Q: The target is a DUF2789 domain-containing protein from Pseudomonadota, possibly one domain of it: METPTHRMSHLFAQLGLPSDDEAIARFIQTHHPLAKGTLLHEAPFWTPAQAAFLCEEILEDADWAEVIDALNAELGPLG

The starting design is an 80-residue minibinder: HGLSGGSRRRRRRRRRRRRIARLRQFIRLAKRELISLFAELIALARSGEDRERFEEVAKEIARLMKFHANLFRNLIAAMQ

Backbone model:
């Protein structure tokens, strides 16, 4: 029943962000939707280091790639 | 064949070296941003006029310091 979010929480904690379920929901609500044509790591609310982490780890770590894809889907355009 | 075994070992070493290099680059970027944010915080503290911006910058510094610490822990782990 409960969707596992501990991996999403691990990504937020890794990036230094508040990582409880409520904080993650607020983050998504605040930044949804990404501007048309914006990739997740290109979003303006990341620091350069966070953007670099998101960009590189999707290619290099399958566990992070899955979570990063999920975050991208949550932040994606309304359509 | 020793090529198969040696090739896998060589790929693992290259992957580890690349991970270490990436972590060092992430740490370098985070440090530069922290320096910039601290400079902004000091300027805001001296002016005293924009408490909301001061608190926002302070929160951003706290978050980026956590990220930096995590990256450093990851680097130490990768080097072991």
């Amino acid at each position: 029943m409960e969707t596992p979010t501990h991996r999403m929480s691990h990504l937020f904690a890794q990036l230094g962000l508040p990582s409880d379920d409520e904080a993650i929901a607020r983050f998504i609500q605040t930044h949804h939707p990404l501007a048309k044509g914006t990739l997740l790591h290109e979003a303006p609310f990341w620091t350069p280091a966070q953007a670099a982490f998101l960009c590189e780890e999707i290619l290099e770590d399958a566990d992070w790639a899955e979570v990063i894809d999920a975050l991208n889907a949550e932040l994606g355009p309304l359509g | 064949h020793g090529l198969s075994g040696g090739s896998r070992r060589r790929r693992r070493r290259r992957r580890r070296r690349r991970r270490i290099a990436r972590l060092r680059q992430f740490i370098r970027l985070a440090k530069r941003e922290l320096i910039s944010l601290f400079a902004e915080l000091i300027a805001l503290a001296r002016s005293g006029e924009d408490r909301e911006r001061f608190e926002e910058v302070a929160k951003e510094i706290a978050r980026l310091m956590k990220f930096h610490a995590n990256l450093f822990r990851n680097l130490i782990a990768a080097m072991q």

Where do they meet?

A: Two binder helices face a site comprising target residues Ala13 to Pro18 and a stretch from Thr47 to Glu60. All structures and binding changes here are computed predictions, not measurements.

Q: In the first round, does F67Y reduce the binder's affinity for the target?

A: Yes, predicted affinity falls sharply, so the starting design stays. Phe67, on binder helix 2, nestles among the target's Gln14, Leu15, Ala49, Gln50 and Phe53. With tyrosine, no reliable binding arrangement emerges. The added hydroxyl may lack room or a hydrogen-bond partner there.

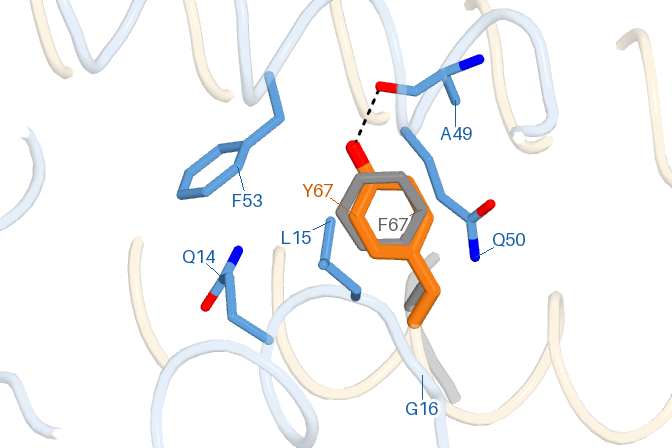
F67Y is shown with the old side chain in gray, the new one in orange and target residues, including Leu15 and Phe53, in blue. The close-ups each come from a single predicted structure, whose polar contacts are dashed; some don't hold up in repeat predictions, and the text doesn't count them.

Q: If E33S were the only change, would binding remain the same?

A: No, it is predicted to decrease, so Glu33 stays. This helix 1 residue rests against the target's Thr47 and Pro48, whereas serine only grazes Pro48, probably because it is too short.

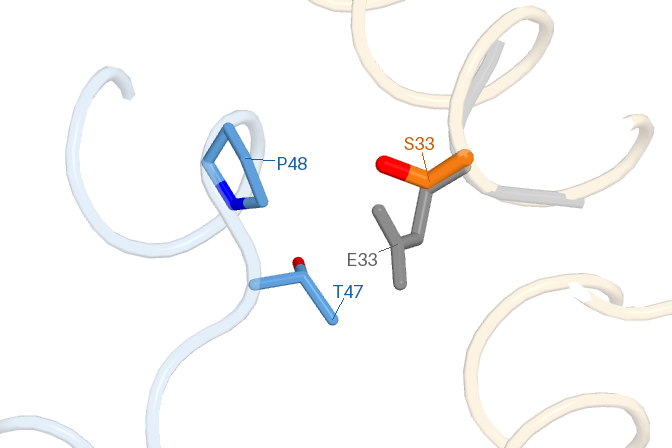
E33S is shown beside target Thr47 and Pro48.

Q: Would you keep F26L or drop it?

A: Either way; predicted binding hardly shifts, and Phe26 stays. On helix 1, it lies against the target's Ala52, Phe53 and Glu56. Leucine keeps the first two contacts, while others rearrange: binder Arg22, for example, trades its salt bridge with target Glu57 for one with Glu56. An aromatic ring seems dispensable here.

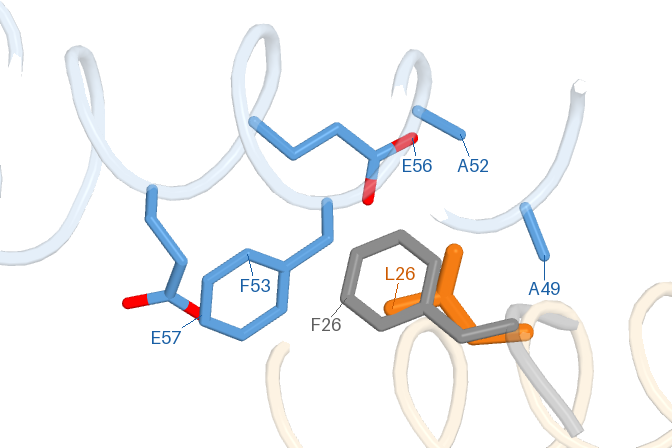
F26L is shown with target Ala52, Phe53 and Glu56.

Q: What is the expected effect of A30T with L71V?

A: They are expected to diminish binding greatly, and both are dropped. Ala30 on helix 1 just brushes target Ala49, and Leu71 on helix 2 brushes target Gln14 and Phe53. The variant cannot be placed with confidence. Both new side chains branch near the backbone, which helices tend to disfavor, but this round cannot separate their effects.

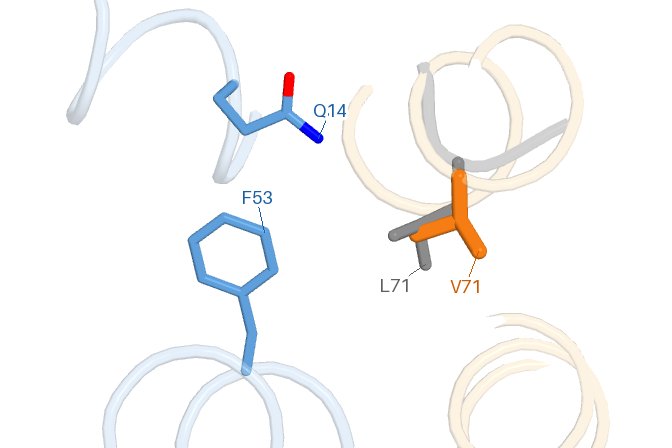
L71V is shown near target Gln14 and Phe53, with the variant laid onto the earlier design's pose.

Q: Up, down or flat: how does R63H affect binding?

A: Up, in the prediction, making this the best design so far. Arg63 on helix 2 contacts the target loop at Gly16 and Leu17; histidine contacts Leu17 and Pro18. Its compact ring may suit those nonpolar side chains better than a long, charged arginine does.

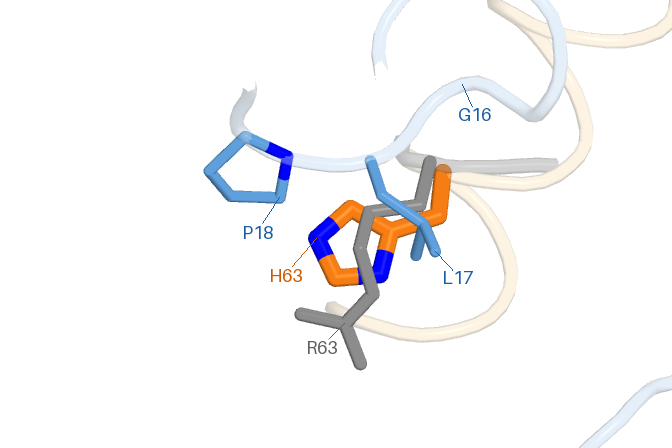
R63H is shown with target Gly16, Leu17 and Pro18.

Q: L29N on top of that: good idea or bad idea for binding?

A: Bad idea; modelled binding drops steeply, and Leu29 stays. This helix 1 leucine leans on target Ala49, and asparagine leaves no convincing complex. A short polar group is probably a poor partner for that nonpolar surface.

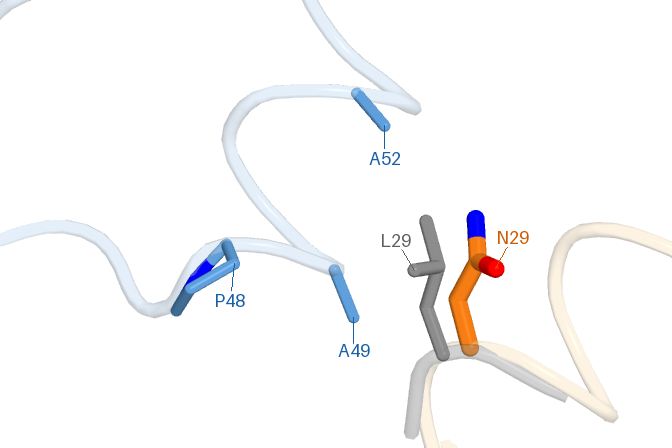
L29N is shown with target Pro48, Ala49 and Ala52.

Q: Does E33L reduce affinity?

A: Yes, predicted affinity is much lower, so it is discarded. In the best design so far, binder Glu33 touches target Thr47, Pro48 and Ala49, hydrogen-bonding to Thr47 and the Ala49 backbone. The leucine variant has no dependable placement. Since serine also lost ground, the position seems to need both reach and hydrogen-bond acceptors.

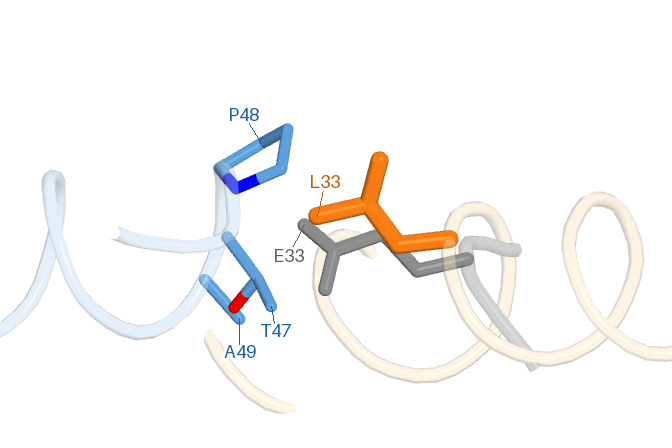
E33L is shown near target Thr47, Pro48 and Ala49, with the variant laid onto the earlier design's pose.

Q: If H63N and L64H were the only differences from the best design so far, would binding remain the same?

A: No, a large decrease is predicted, and neither is kept. Asn63 gives up histidine's packing against target Leu17 and Pro18, merely skimming Gly16 and Pro18. Its helix 2 neighbor at 64 hardly reaches target Thr47 as leucine or histidine. Among other shifts, binder Phe67 loses target Gln14. Looser loop packing may contribute, but neither mutation is tested alone.

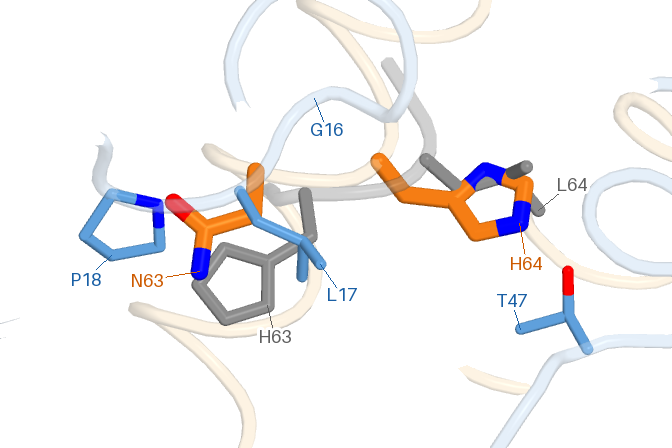
H63N and L64H are shown with target Gly16, Leu17, Pro18 and Thr47.

Q: Would you keep or drop R22Q with N74S?

A: Drop it; predicted binding suffers badly. Arg22 on helix 1 forms salt bridges with target Glu57 and Glu60, and Asn74 on helix 2 hydrogen-bonds to target Gln14. How the variant would sit is uncertain. The lost charge, the shorter side chain at 74, or both could be responsible.

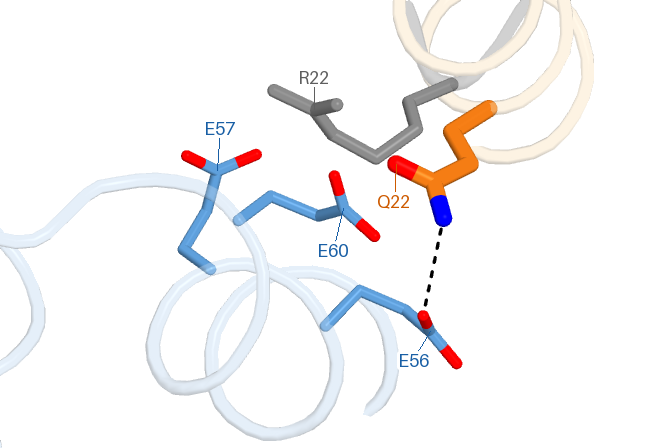
R22Q is shown with target Glu56, Glu57 and Glu60.

Q: What effect is expected from A30G?

A: Much weaker predicted binding, so Ala30 stays. Its faint contact with target Ala49 hardly explains why glycine yields no trustworthy complex. Glycine's flexibility may destabilize helix 1.

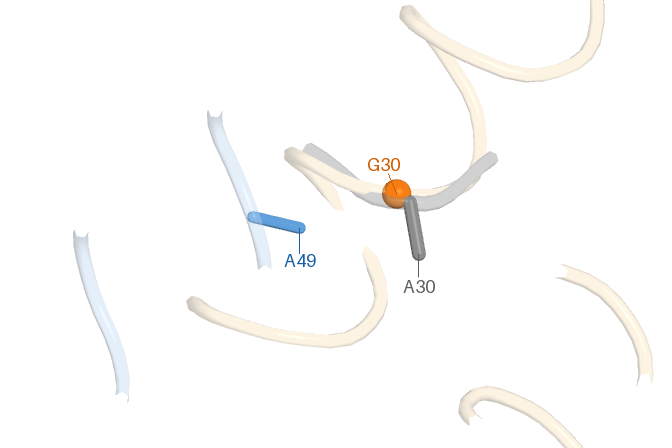
A30G is shown beside target Ala49.

Q: Up, down or flat for R18F?

A: Far down, as modelled, so Arg18 stays. From helix 1 it forms a salt bridge with target Glu60, while phenylalanine finds no lasting contact. Charge pairing appears to matter at this acidic edge.

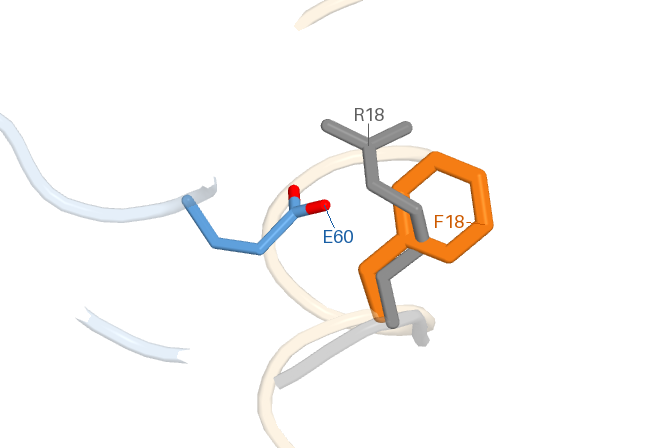
R18F is shown beside target Glu60.

Q: Is R22H a good or bad idea for binding?

A: Bad; computed binding falls a long way, and Arg22 stays. Histidine still touches target Glu60 but loses the salt bridges to Glu57 and Glu60. Like glutamine, it is shorter than arginine and mostly uncharged, which suggests this position needs a long, positive side chain.

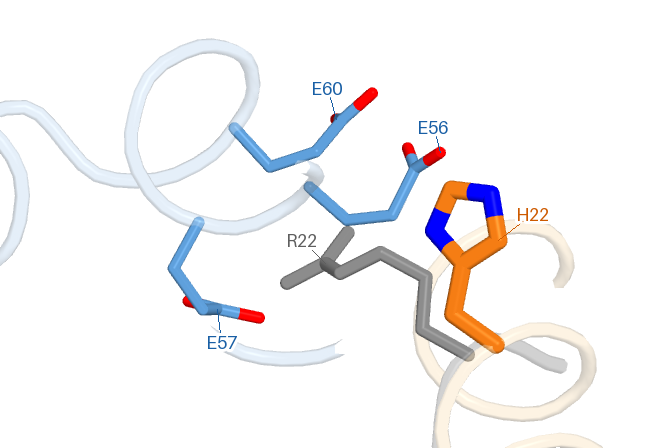
R22H is shown with target Glu56, Glu57 and Glu60.

Q: Does Q25R reduce affinity?

A: No, it raises predicted affinity and joins His63 in the best design so far. Gln25 on helix 1 has no consistent target partner, whereas arginine forms a salt bridge with target Glu56. Its length and charge apparently engage more of the acidic patch.

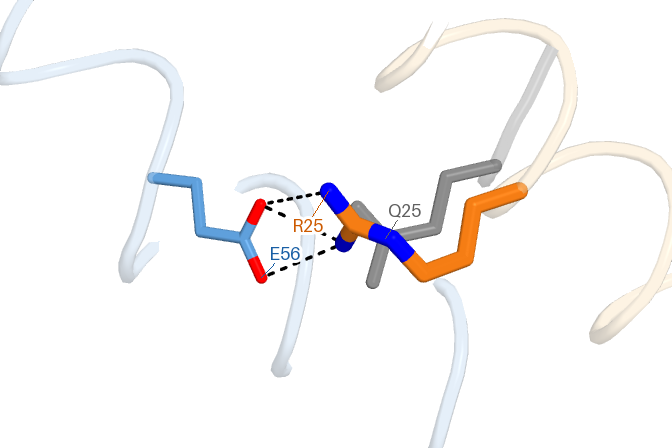
Q25R is shown beside target Glu56.

Q: With R19K and N74Q added, would binding remain the same?

A: No, it is predicted to decrease greatly, so both are dropped. Arg19 on helix 1 has a salt bridge with target Glu57, but lysine holds no stable contact. Binder Asn74, now only brushing target Gln14, gains a hydrogen bond to it as glutamine. The lost bridge may outweigh that gain, though the pairing leaves the cause open.

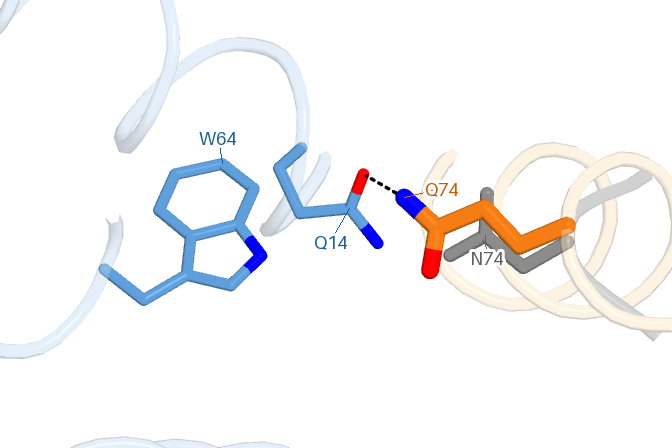
N74Q is shown with target Gln14 and Trp64.

Q: Keep or drop F67K with N70Y?

A: Drop it; modelled binding is far weaker. Binder Phe67 occupies the patch around target Leu15 and Phe53, while Asn70, a helical turn away, hydrogen-bonds to the backbone of target Ala13 and Gln14. The variant finds no reliable fit. Burying a charge and replacing a small amide with a bulky ring could each be costly.

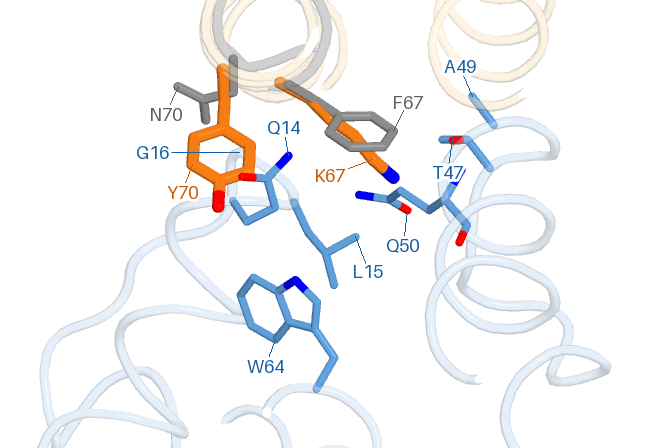
F67K and N70Y are shown near target Gln14, Leu15, Ala49 and Gln50, with the variant laid onto the earlier design's pose.

Q: What is the expected effect of L29M with E60T?

A: They are expected to enhance binding, and both enter the best design so far. Where Leu29 contacted target Ala49, methionine spans Pro48, Ala49 and Ala52. The binder's own Glu60, on helix 2, had no persistent contact; threonine there grazes target Thr47. Binder Glu33 and Leu64 also gain packing against target Ala49 and Thr47, respectively. Broader nonpolar coverage is a plausible reason, but neither mutation can take sole credit.

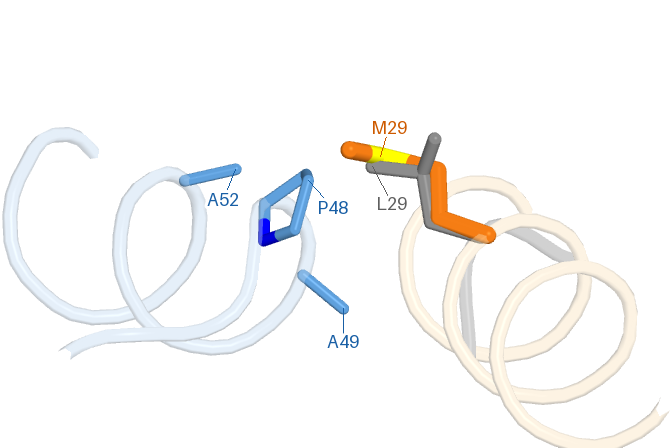
L29M is shown with target Pro48, Ala49 and Ala52.

Q: Up, down or flat for T60R?

A: Sharply down in the prediction, so Thr60 stays. Arginine replaces the light touch on target Thr47 with a salt bridge to target Glu42, but the binder sits differently. The new bridge may come at the expense of the earlier fit.

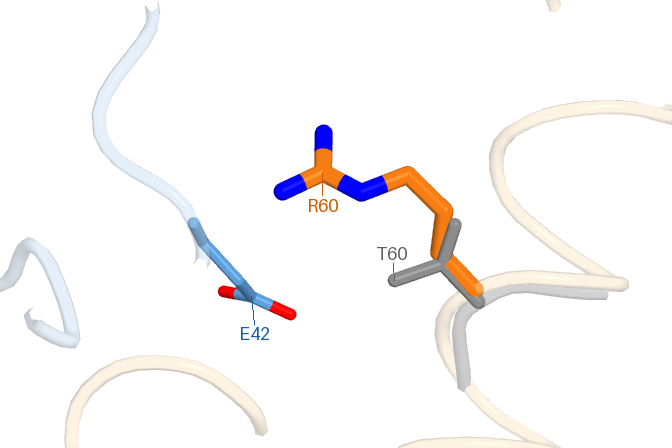
T60R is shown beside target Glu42, with the old binder laid onto the new pose.

Q: Which design comes out best overall?

A: The one carrying Q25R, L29M, E60T and R63H. It has a confidently modelled interface and far better predicted binding than the start: HGLSGGSRRRRRRRRRRRRIARLRRFIRMAKRELISLFAELIALARSGEDRERFEEVAKTIAHLMKFHANLFRNLIAAMQ

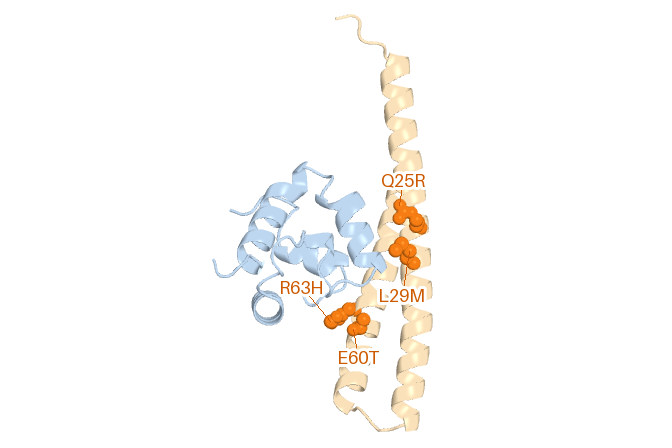
The whole final complex is shown with the target in pale blue, the binder in pale orange and side chains that differ from the start as orange spheres.

Q: What does this target want from a binder?

A: The predictions favor arginines at binder positions 18, 19, 22 and 25, facing the target's acidic Glu56, Glu57 and Glu60. Further along helix 1, they favor nonpolar cover for target Pro48, Ala49, Ala52 and Phe53: phenylalanine or leucine at 26, and methionine at 29, which arrived together with Thr60. Binder Glu33 supplies hydrogen bonds to target Thr47 and the Ala49 backbone.

On helix 2, they favor Phe67 against target Leu15 and Phe53, and His63 against target Leu17 and Pro18. Binder Asn70 holds the target backbone at Ala13 and Gln14, though its contribution is never isolated.

They disfavor removing those arginines, adding polar groups at 29 or 67, putting serine or leucine at 33, and placing glycine at 30. Arginine at 60 is also disfavored despite its salt bridge, so added charge seems to help when it suits the existing fit.